Engineer: The target is a lipoprotein from Marinobacter, or possibly one domain of it: MRRVILALGAVLWAASAQADEYRFEDFPAPERSARVVDQVDLPEGESVEGMFLERAVGESPNFAGRYVLTFWGCGTACQQVAAISVESGEVFYPGEGGASNGACFRIDSRLLIVNPIDQEGAQQIPDWFHTYFYEMTDDGFKLLGKTREGLSFQCD

The starting minibinder is: MFKREKLLGYPVKYMEVDGKVYVDVIIETHISFIIYMDGDDVYLTFFPVKNDKKAYEILSDEKYLKDLEDIAEEILKKLGLR

Structure prediction before any mutation:
């Protein structure tokens, strides 16, 4: 079978839009919880994290069915990302991959994409820059992989 | 312990740790506006609170974000940090 000739059909267009990267649809989340965050489990004492995480109290889930995903800045190319369980108040951080360009996330998917960048943008990134893919589990984030290549799809 | 004030009509939370200042300004229900200071360097960051089209529209409005920069400067002055 000659793939070049078959690429003239609509199937090729759909296939190229679904490049072989981690996709939101492959990590379905549970139905959105009706709960809100009642409290956030914070380290003892006062902290910068505690000030920003207080924002999650009273919020409905925005990530993976039962989490509130929130962000704050810490300087040039420095961002923090946290998921707070509406069920337990437990706080989860993605692994040691640095956040510097926001994240893509959905209420109906357990996939978190940190540092999303499109294919045009990926041609002009620092050597240290990576896009990281995480799966949200009951025990926190699991790193699935990283890339320096741009995403073939839009965040939303 | 972070502090809470109402400055220029906005709820503001802030604290200083090890010479760095963190300010959280509640302006819009769809985005977060954060001021970080390290010495004389000031960094302004905007994050979506809700991952929706309205947050995207606000974050794409360069004129509005520029106005927020002016608000940040005034907040820092009222806090005695500028």

Analyst: All structures and binding outcomes here are computed predictions, with no experiments behind them.

Engineer: Is it bad news for binding if the binder takes histidine in place of Lys13, isoleucine in place of Tyr22, leucine in place of Tyr36 and alanine in place of Val49?

Analyst: Yes, predicted binding suffers badly. Lys13 forms a salt bridge with the target's Glu54, which a shorter, mostly neutral histidine is unlikely to keep. The tyrosines cover target Val48, Phe52, Cys74 and Gly75, and Val49 bonds to target Asn62 through its backbone. The variant has no reliable pose, so the cause is uncertain.

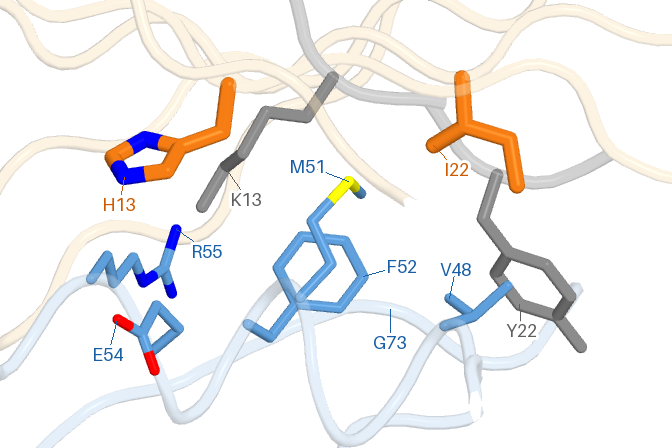
Isoleucine in place of Tyr22 and histidine in place of Lys13, with old side chains gray, new ones orange, and target residues including Val48, Phe52 and Glu54 blue. Dashes in these pictures mark polar contacts in a single prediction; the text goes by what most predictions agree on, which may be fewer bonds.

Engineer: Gain, loss or neutral: threonine in place of both Arg4 and Met15?

Analyst: A large predicted loss, with no dependable placement. Arg4 pairs with the target's Glu54, and Met15 lies across its Ser47, Val48 and Met51. Threonine, short and uncharged, probably does neither job well.

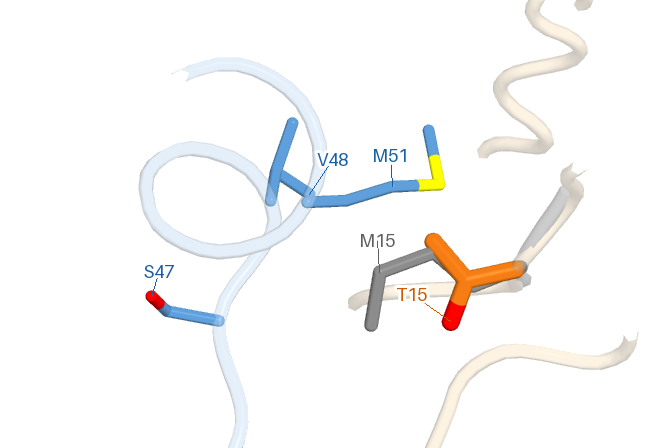
Threonine in place of Met15, overlaid on the earlier pose, beside target Ser47, Val48 and Met51.

Engineer: Do tyrosine in place of Phe2 and aspartate in place of Ser32 leave binding unchanged?

Analyst: No, modelled binding goes down. Tyr2 keeps the packing on target Met51 and Glu54 and adds a hydrogen bond to Glu54. Asp32 turns serine's hydrogen bond with target Arg55 into a salt bridge. But the binder shifts: Lys13 loses its salt bridge and Tyr43 leaves target Thr76. Those losses may outweigh the local gains.

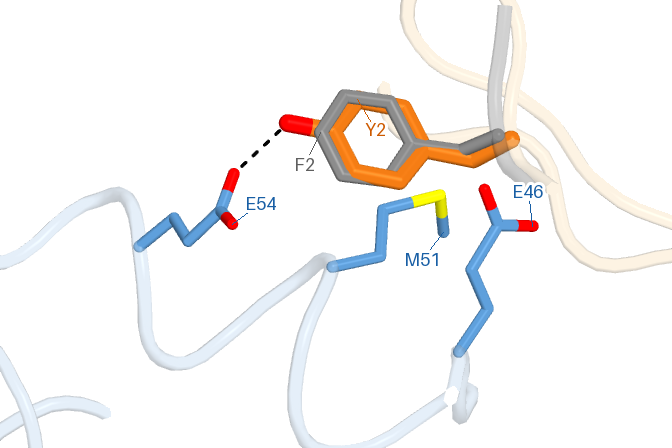
Tyrosine in place of Phe2, near target Glu46, Met51 and Glu54.

Engineer: Would I regret ordering isoleucine in place of both Phe2 and Met15?

Analyst: Probably; binding is predicted to get much worse. Both original side chains rest on the target's Met51. Isoleucine is also hydrophobic, but branches near the backbone, so the pair may fit that helix poorly. No trustworthy pose emerges to check this.

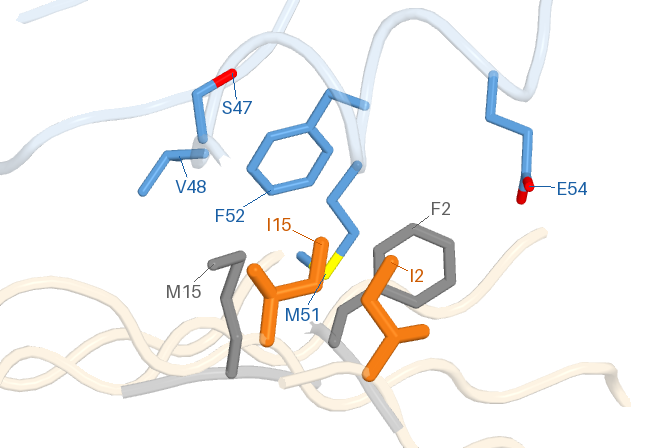
Isoleucine in place of Met15 and Phe2, overlaid on the earlier pose, near target Val48, Met51 and Glu54.

Engineer: What do methionine in place of Val17 and phenylalanine in place of Asp24 do to target engagement?

Analyst: Probably much weaker engagement, with the pose unresolved. Val17 touches the target's Val48, while Asp24 sits against its Phe52 and pairs with its Arg55. Phenylalanine removes that charge pairing, and both replacements may crowd the helix.

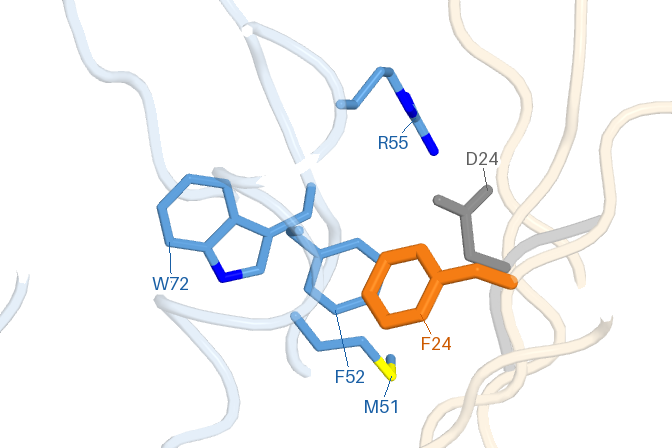
Phenylalanine in place of Asp24, overlaid on the earlier pose, near target Phe52, Arg55 and Trp72.

Engineer: Is it bad news to put isoleucine in place of Tyr22, histidine in place of Tyr43, asparagine in place of Phe47 and glutamate in place of Val49?

Analyst: Yes, computed binding suffers heavily, and no clear complex forms. The binder's Phe47 lies against target Phe71, Trp72 and Gln79, and Tyr43 hydrogen-bonds to target Thr76. Shrinking these and Tyr22 plausibly strips away too much aromatic surface.

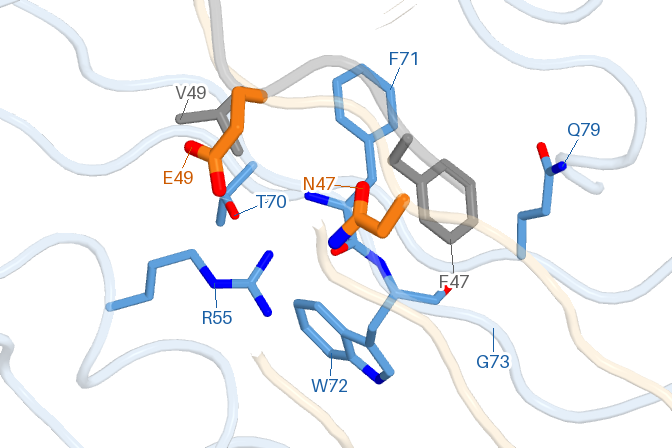
Asparagine in place of Phe47 and glutamate in place of Val49, overlaid on the earlier pose, near target Phe71, Trp72 and Gln79.

Engineer: How would you label leucine in place of both Tyr22 and Ile34, tryptophan in place of Tyr36 and tyrosine in place of Phe47?

Analyst: A large predicted loss. Ile34, on a binder strand, nestles against target Phe52 and Trp72, and the other original residues cover neighbouring patches. The substitutions keep much of the hydrophobic character, so shape may matter, though the pose is too uncertain to tell.

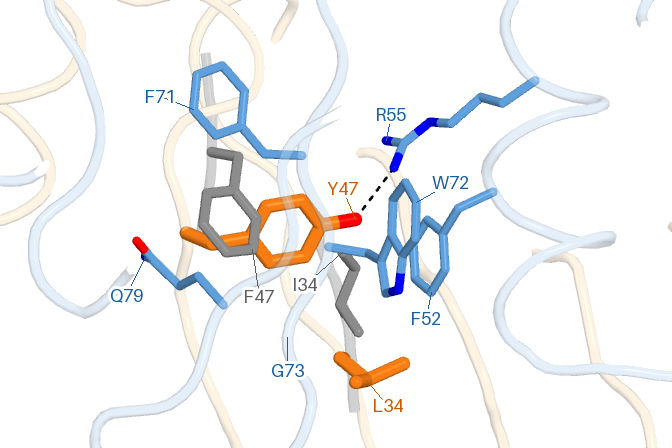
Tyrosine in place of Phe47 and leucine in place of Ile34, near target Phe52, Phe71 and Trp72.

Engineer: Does binding stay the same with isoleucine in place of Met15 and glutamate in place of Tyr43?

Analyst: No, it is expected to fall. Ile15 keeps methionine's partners and also reaches target Glu46. Glu43 still touches target Gly75 and bonds to the backbone of Thr76, but no longer rests against that threonine. Losing the ring may be the cost in this pose, though neither substitution is isolated.

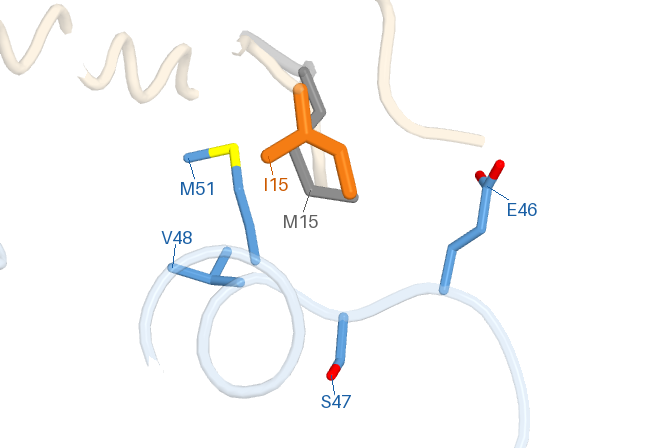
Isoleucine in place of Met15, beside target Glu46, Ser47, Val48 and Met51.

Engineer: Would I regret tyrosine in place of Arg4, asparagine in place of Asp24, leucine in place of Tyr36 and aspartate in place of Asn51?

Analyst: Probably; predicted binding drops steeply, leaving no credible pose. The first two substitutions remove the charges facing the target's Glu54 and Arg55. Asn51 hydrogen-bonds to the backbone of target Phe105, and aspartate cannot donate a hydrogen as the amide can. Any of these could contribute.

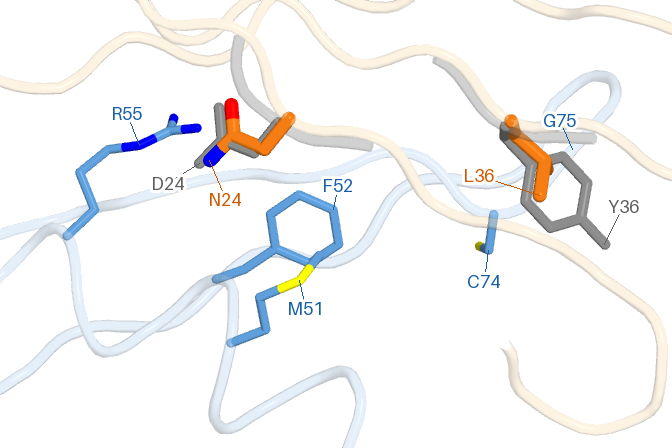
Asparagine in place of Asp24 and leucine in place of Tyr36, overlaid on the earlier pose, near target Phe52, Arg55 and Cys74.

Engineer: Predict the effect of lysine in place of Arg4, alanine in place of Val17, and methionine in place of both Tyr22 and Tyr43.

Analyst: Probably far weaker engagement, without a settled pose. Lysine keeps the charge, but Val17 and Tyr22 both cover the target's Val48. A small alanine and a flexible methionine may leave it poorly enclosed.

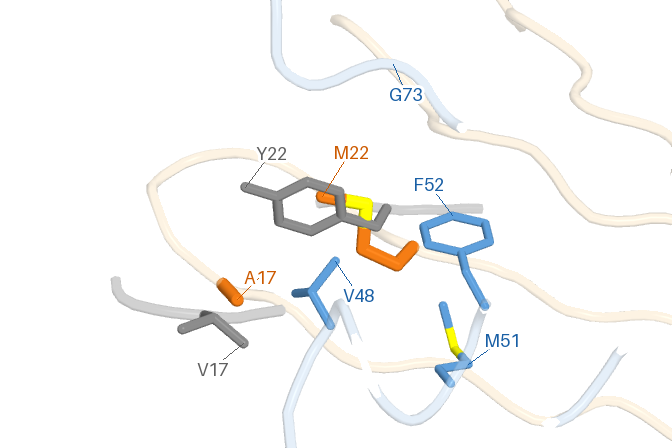
Methionine in place of Tyr22 and alanine in place of Val17, near target Val48, Met51 and Phe52.

Engineer: Are leucine in place of Tyr36 and arginine in place of Asn51 bad news?

Analyst: Yes, modelled binding suffers, and the placement is doubtful. Leucine offers less flat surface to the target's Cys74 and Gly75, and arginine may be too long to copy asparagine's bond to target Phe105. The running best is still the starting design.

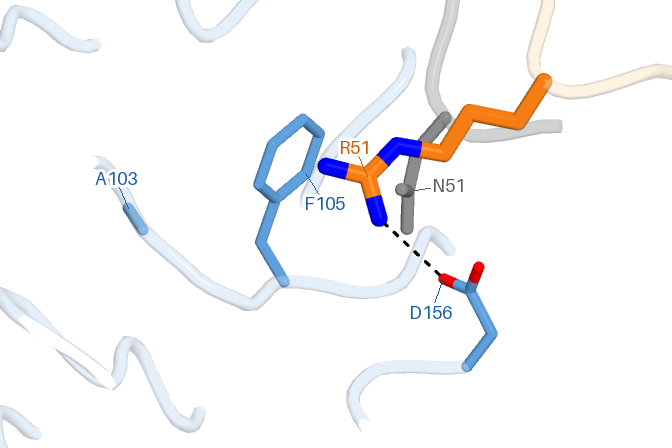
Arginine in place of Asn51, near target Ala103, Phe105 and Asp156.

Engineer: Gain, loss or neutral: tyrosine in place of Phe2, asparagine in place of Arg4, tryptophan in place of Tyr14 and arginine in place of Met15?

Analyst: A large computed loss, with no convincing pose. Tyr14 only grazes the target's Met51. Likelier causes are the lost charge opposite target Glu54 and the new charge beside hydrophobic target Val48 and Met51.

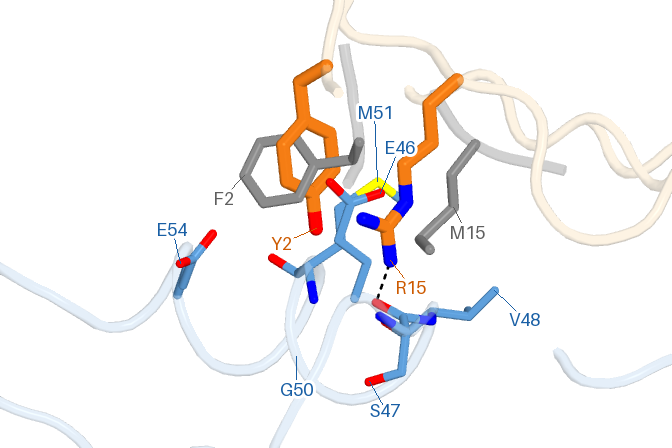
Arginine in place of Met15 and tyrosine in place of Phe2, near target Val48, Met51 and Glu54.

Engineer: Do isoleucine in place of Phe2 and aspartate in place of Val49 leave binding unchanged?

Analyst: No, predicted binding rises sharply, and this becomes the running best. The binder shifts, and Ile2 takes over from its Met1 in packing and backbone bonding to target Glu46, while still touching target Met51. Asp49 meets target Phe71 instead of Asn62. Binder His30, Ser32 and Ile34 newly pack against target Arg55, Phe52 and Cys74, respectively. The reseating may explain the gain, but Ile2 also appears in an earlier losing step, so neither substitution earns sole credit.

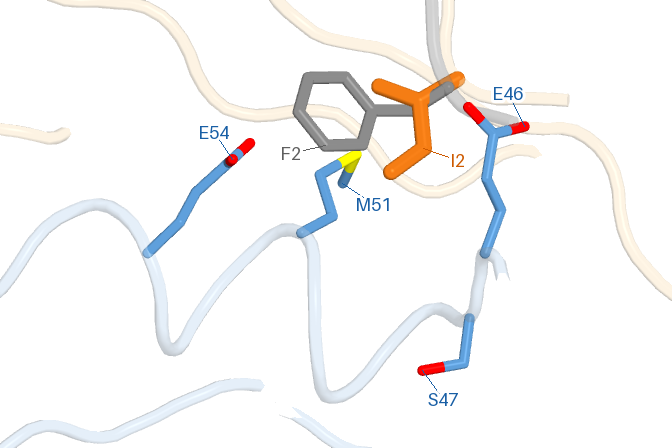
Isoleucine in place of Phe2, near target Glu46, Ser47 and Met51.

Engineer: On that design, would I regret phenylalanine in place of Tyr22, alanine in place of Ile27, asparagine in place of Ser32 and aspartate in place of Tyr43?

Analyst: No, predicted binding improves, making this the running best. Phe22 stays on target Val48 and trades Phe52 for Cys74. Asn32 gives up serine's bond to target Arg55, but keeps Phe52, reaches Trp72 and hydrogen-bonds to the Gly73 backbone. Positions 27 and 43 have no lasting target contact before or after, so the gain more likely comes from the other two.

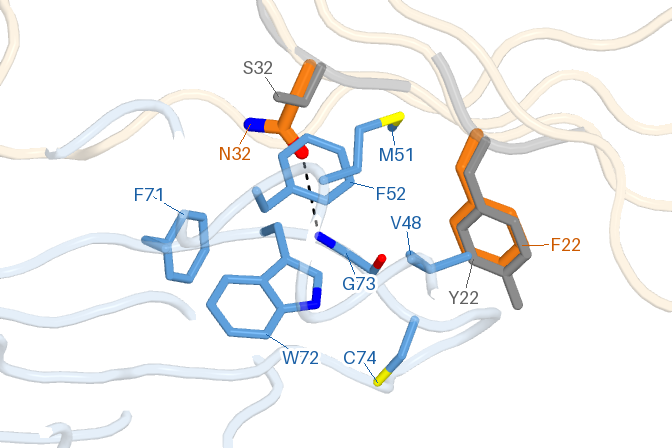
Phenylalanine in place of Tyr22 and asparagine in place of Ser32, near target Val48, Phe52, Gly73 and Cys74.

Engineer: What do tyrosine in place of Phe22 and proline in place of Lys50 do to engagement?

Analyst: Probably little or nothing, so neither is carried forward. Tyr22 adds contact with target Phe52, while position 50 leaves target Asn101 and Pro116 for Phe71. The salt bridge to target Arg55 passes from Asp24 to Asp49, and Asn32 loses target Trp72. These exchanges may roughly cancel.

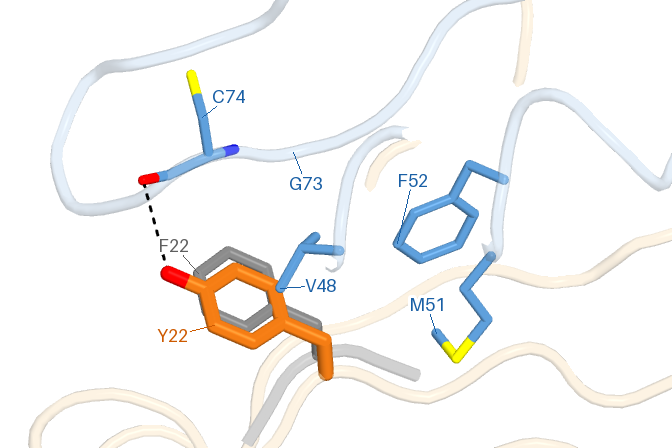
Tyrosine in place of Phe22, near target Val48, Phe52 and Cys74.

Engineer: Is it bad news to put leucine in place of Asp24, Asp49 and Lys50, and arginine in place of Tyr36?

Analyst: Yes, predicted binding falls far below the running best, with no reliable pose. Both aspartates that can pair with the target's Arg55 are gone. So are Tyr36, now bonded to the backbone of target Thr76, and Lys50, which lies along target Asn101 and Pro116. Their separate effects are unknown.

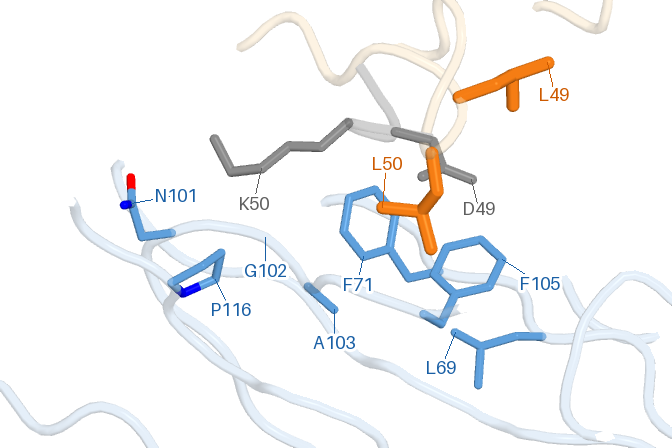
Leucine in place of Lys50 and Asp49, near target Phe71, Asn101, Phe105 and Pro116.

Engineer: Which design comes out best overall?

Analyst: The one carrying Ile2, Phe22, Ala27, Asn32, Asp43 and Asp49, predicted with a confident interface to bind far better than the start: MIKREKLLGYPVKYMEVDGKVFVDVIAETHINFIIYMDGDDVDLTFFPDKNDKKAYEILSDEKYLKDLEDIAEEILKKLGLR

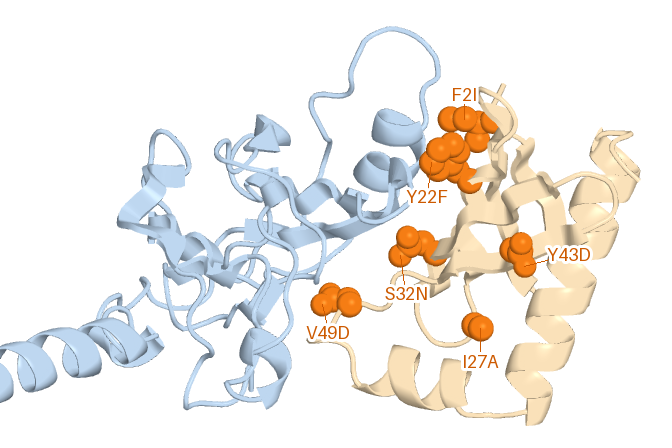
The whole final complex, with the target pale blue, the binder pale orange and side chains that differ from the start as orange spheres.

Engineer: What does this target want from a binder?

Analyst: The predictions favor hydrophobic cover for the target's Val48 and Met51, from binder Ile2, Met15, Val17 and an aromatic ring at 22. They favor complementary charges alongside: Arg4 and Lys13 for target Glu54, an aspartate such as Asp24 for Arg55, and Lys53 for Asp156. Binder Ile34 and Phe47 supply nonpolar packing around target Gly73, while Asn32, Tyr36 and Asn51 hydrogen-bond to the target backbone at Gly73, Thr76 and Phe105.

They disfavor removing those charges, shrinking several contacting aromatics together, or adding polar bonds at the expense of the overall fit. Since every step combines substitutions, these are inferences about patterns, and no single residue is shown to be essential.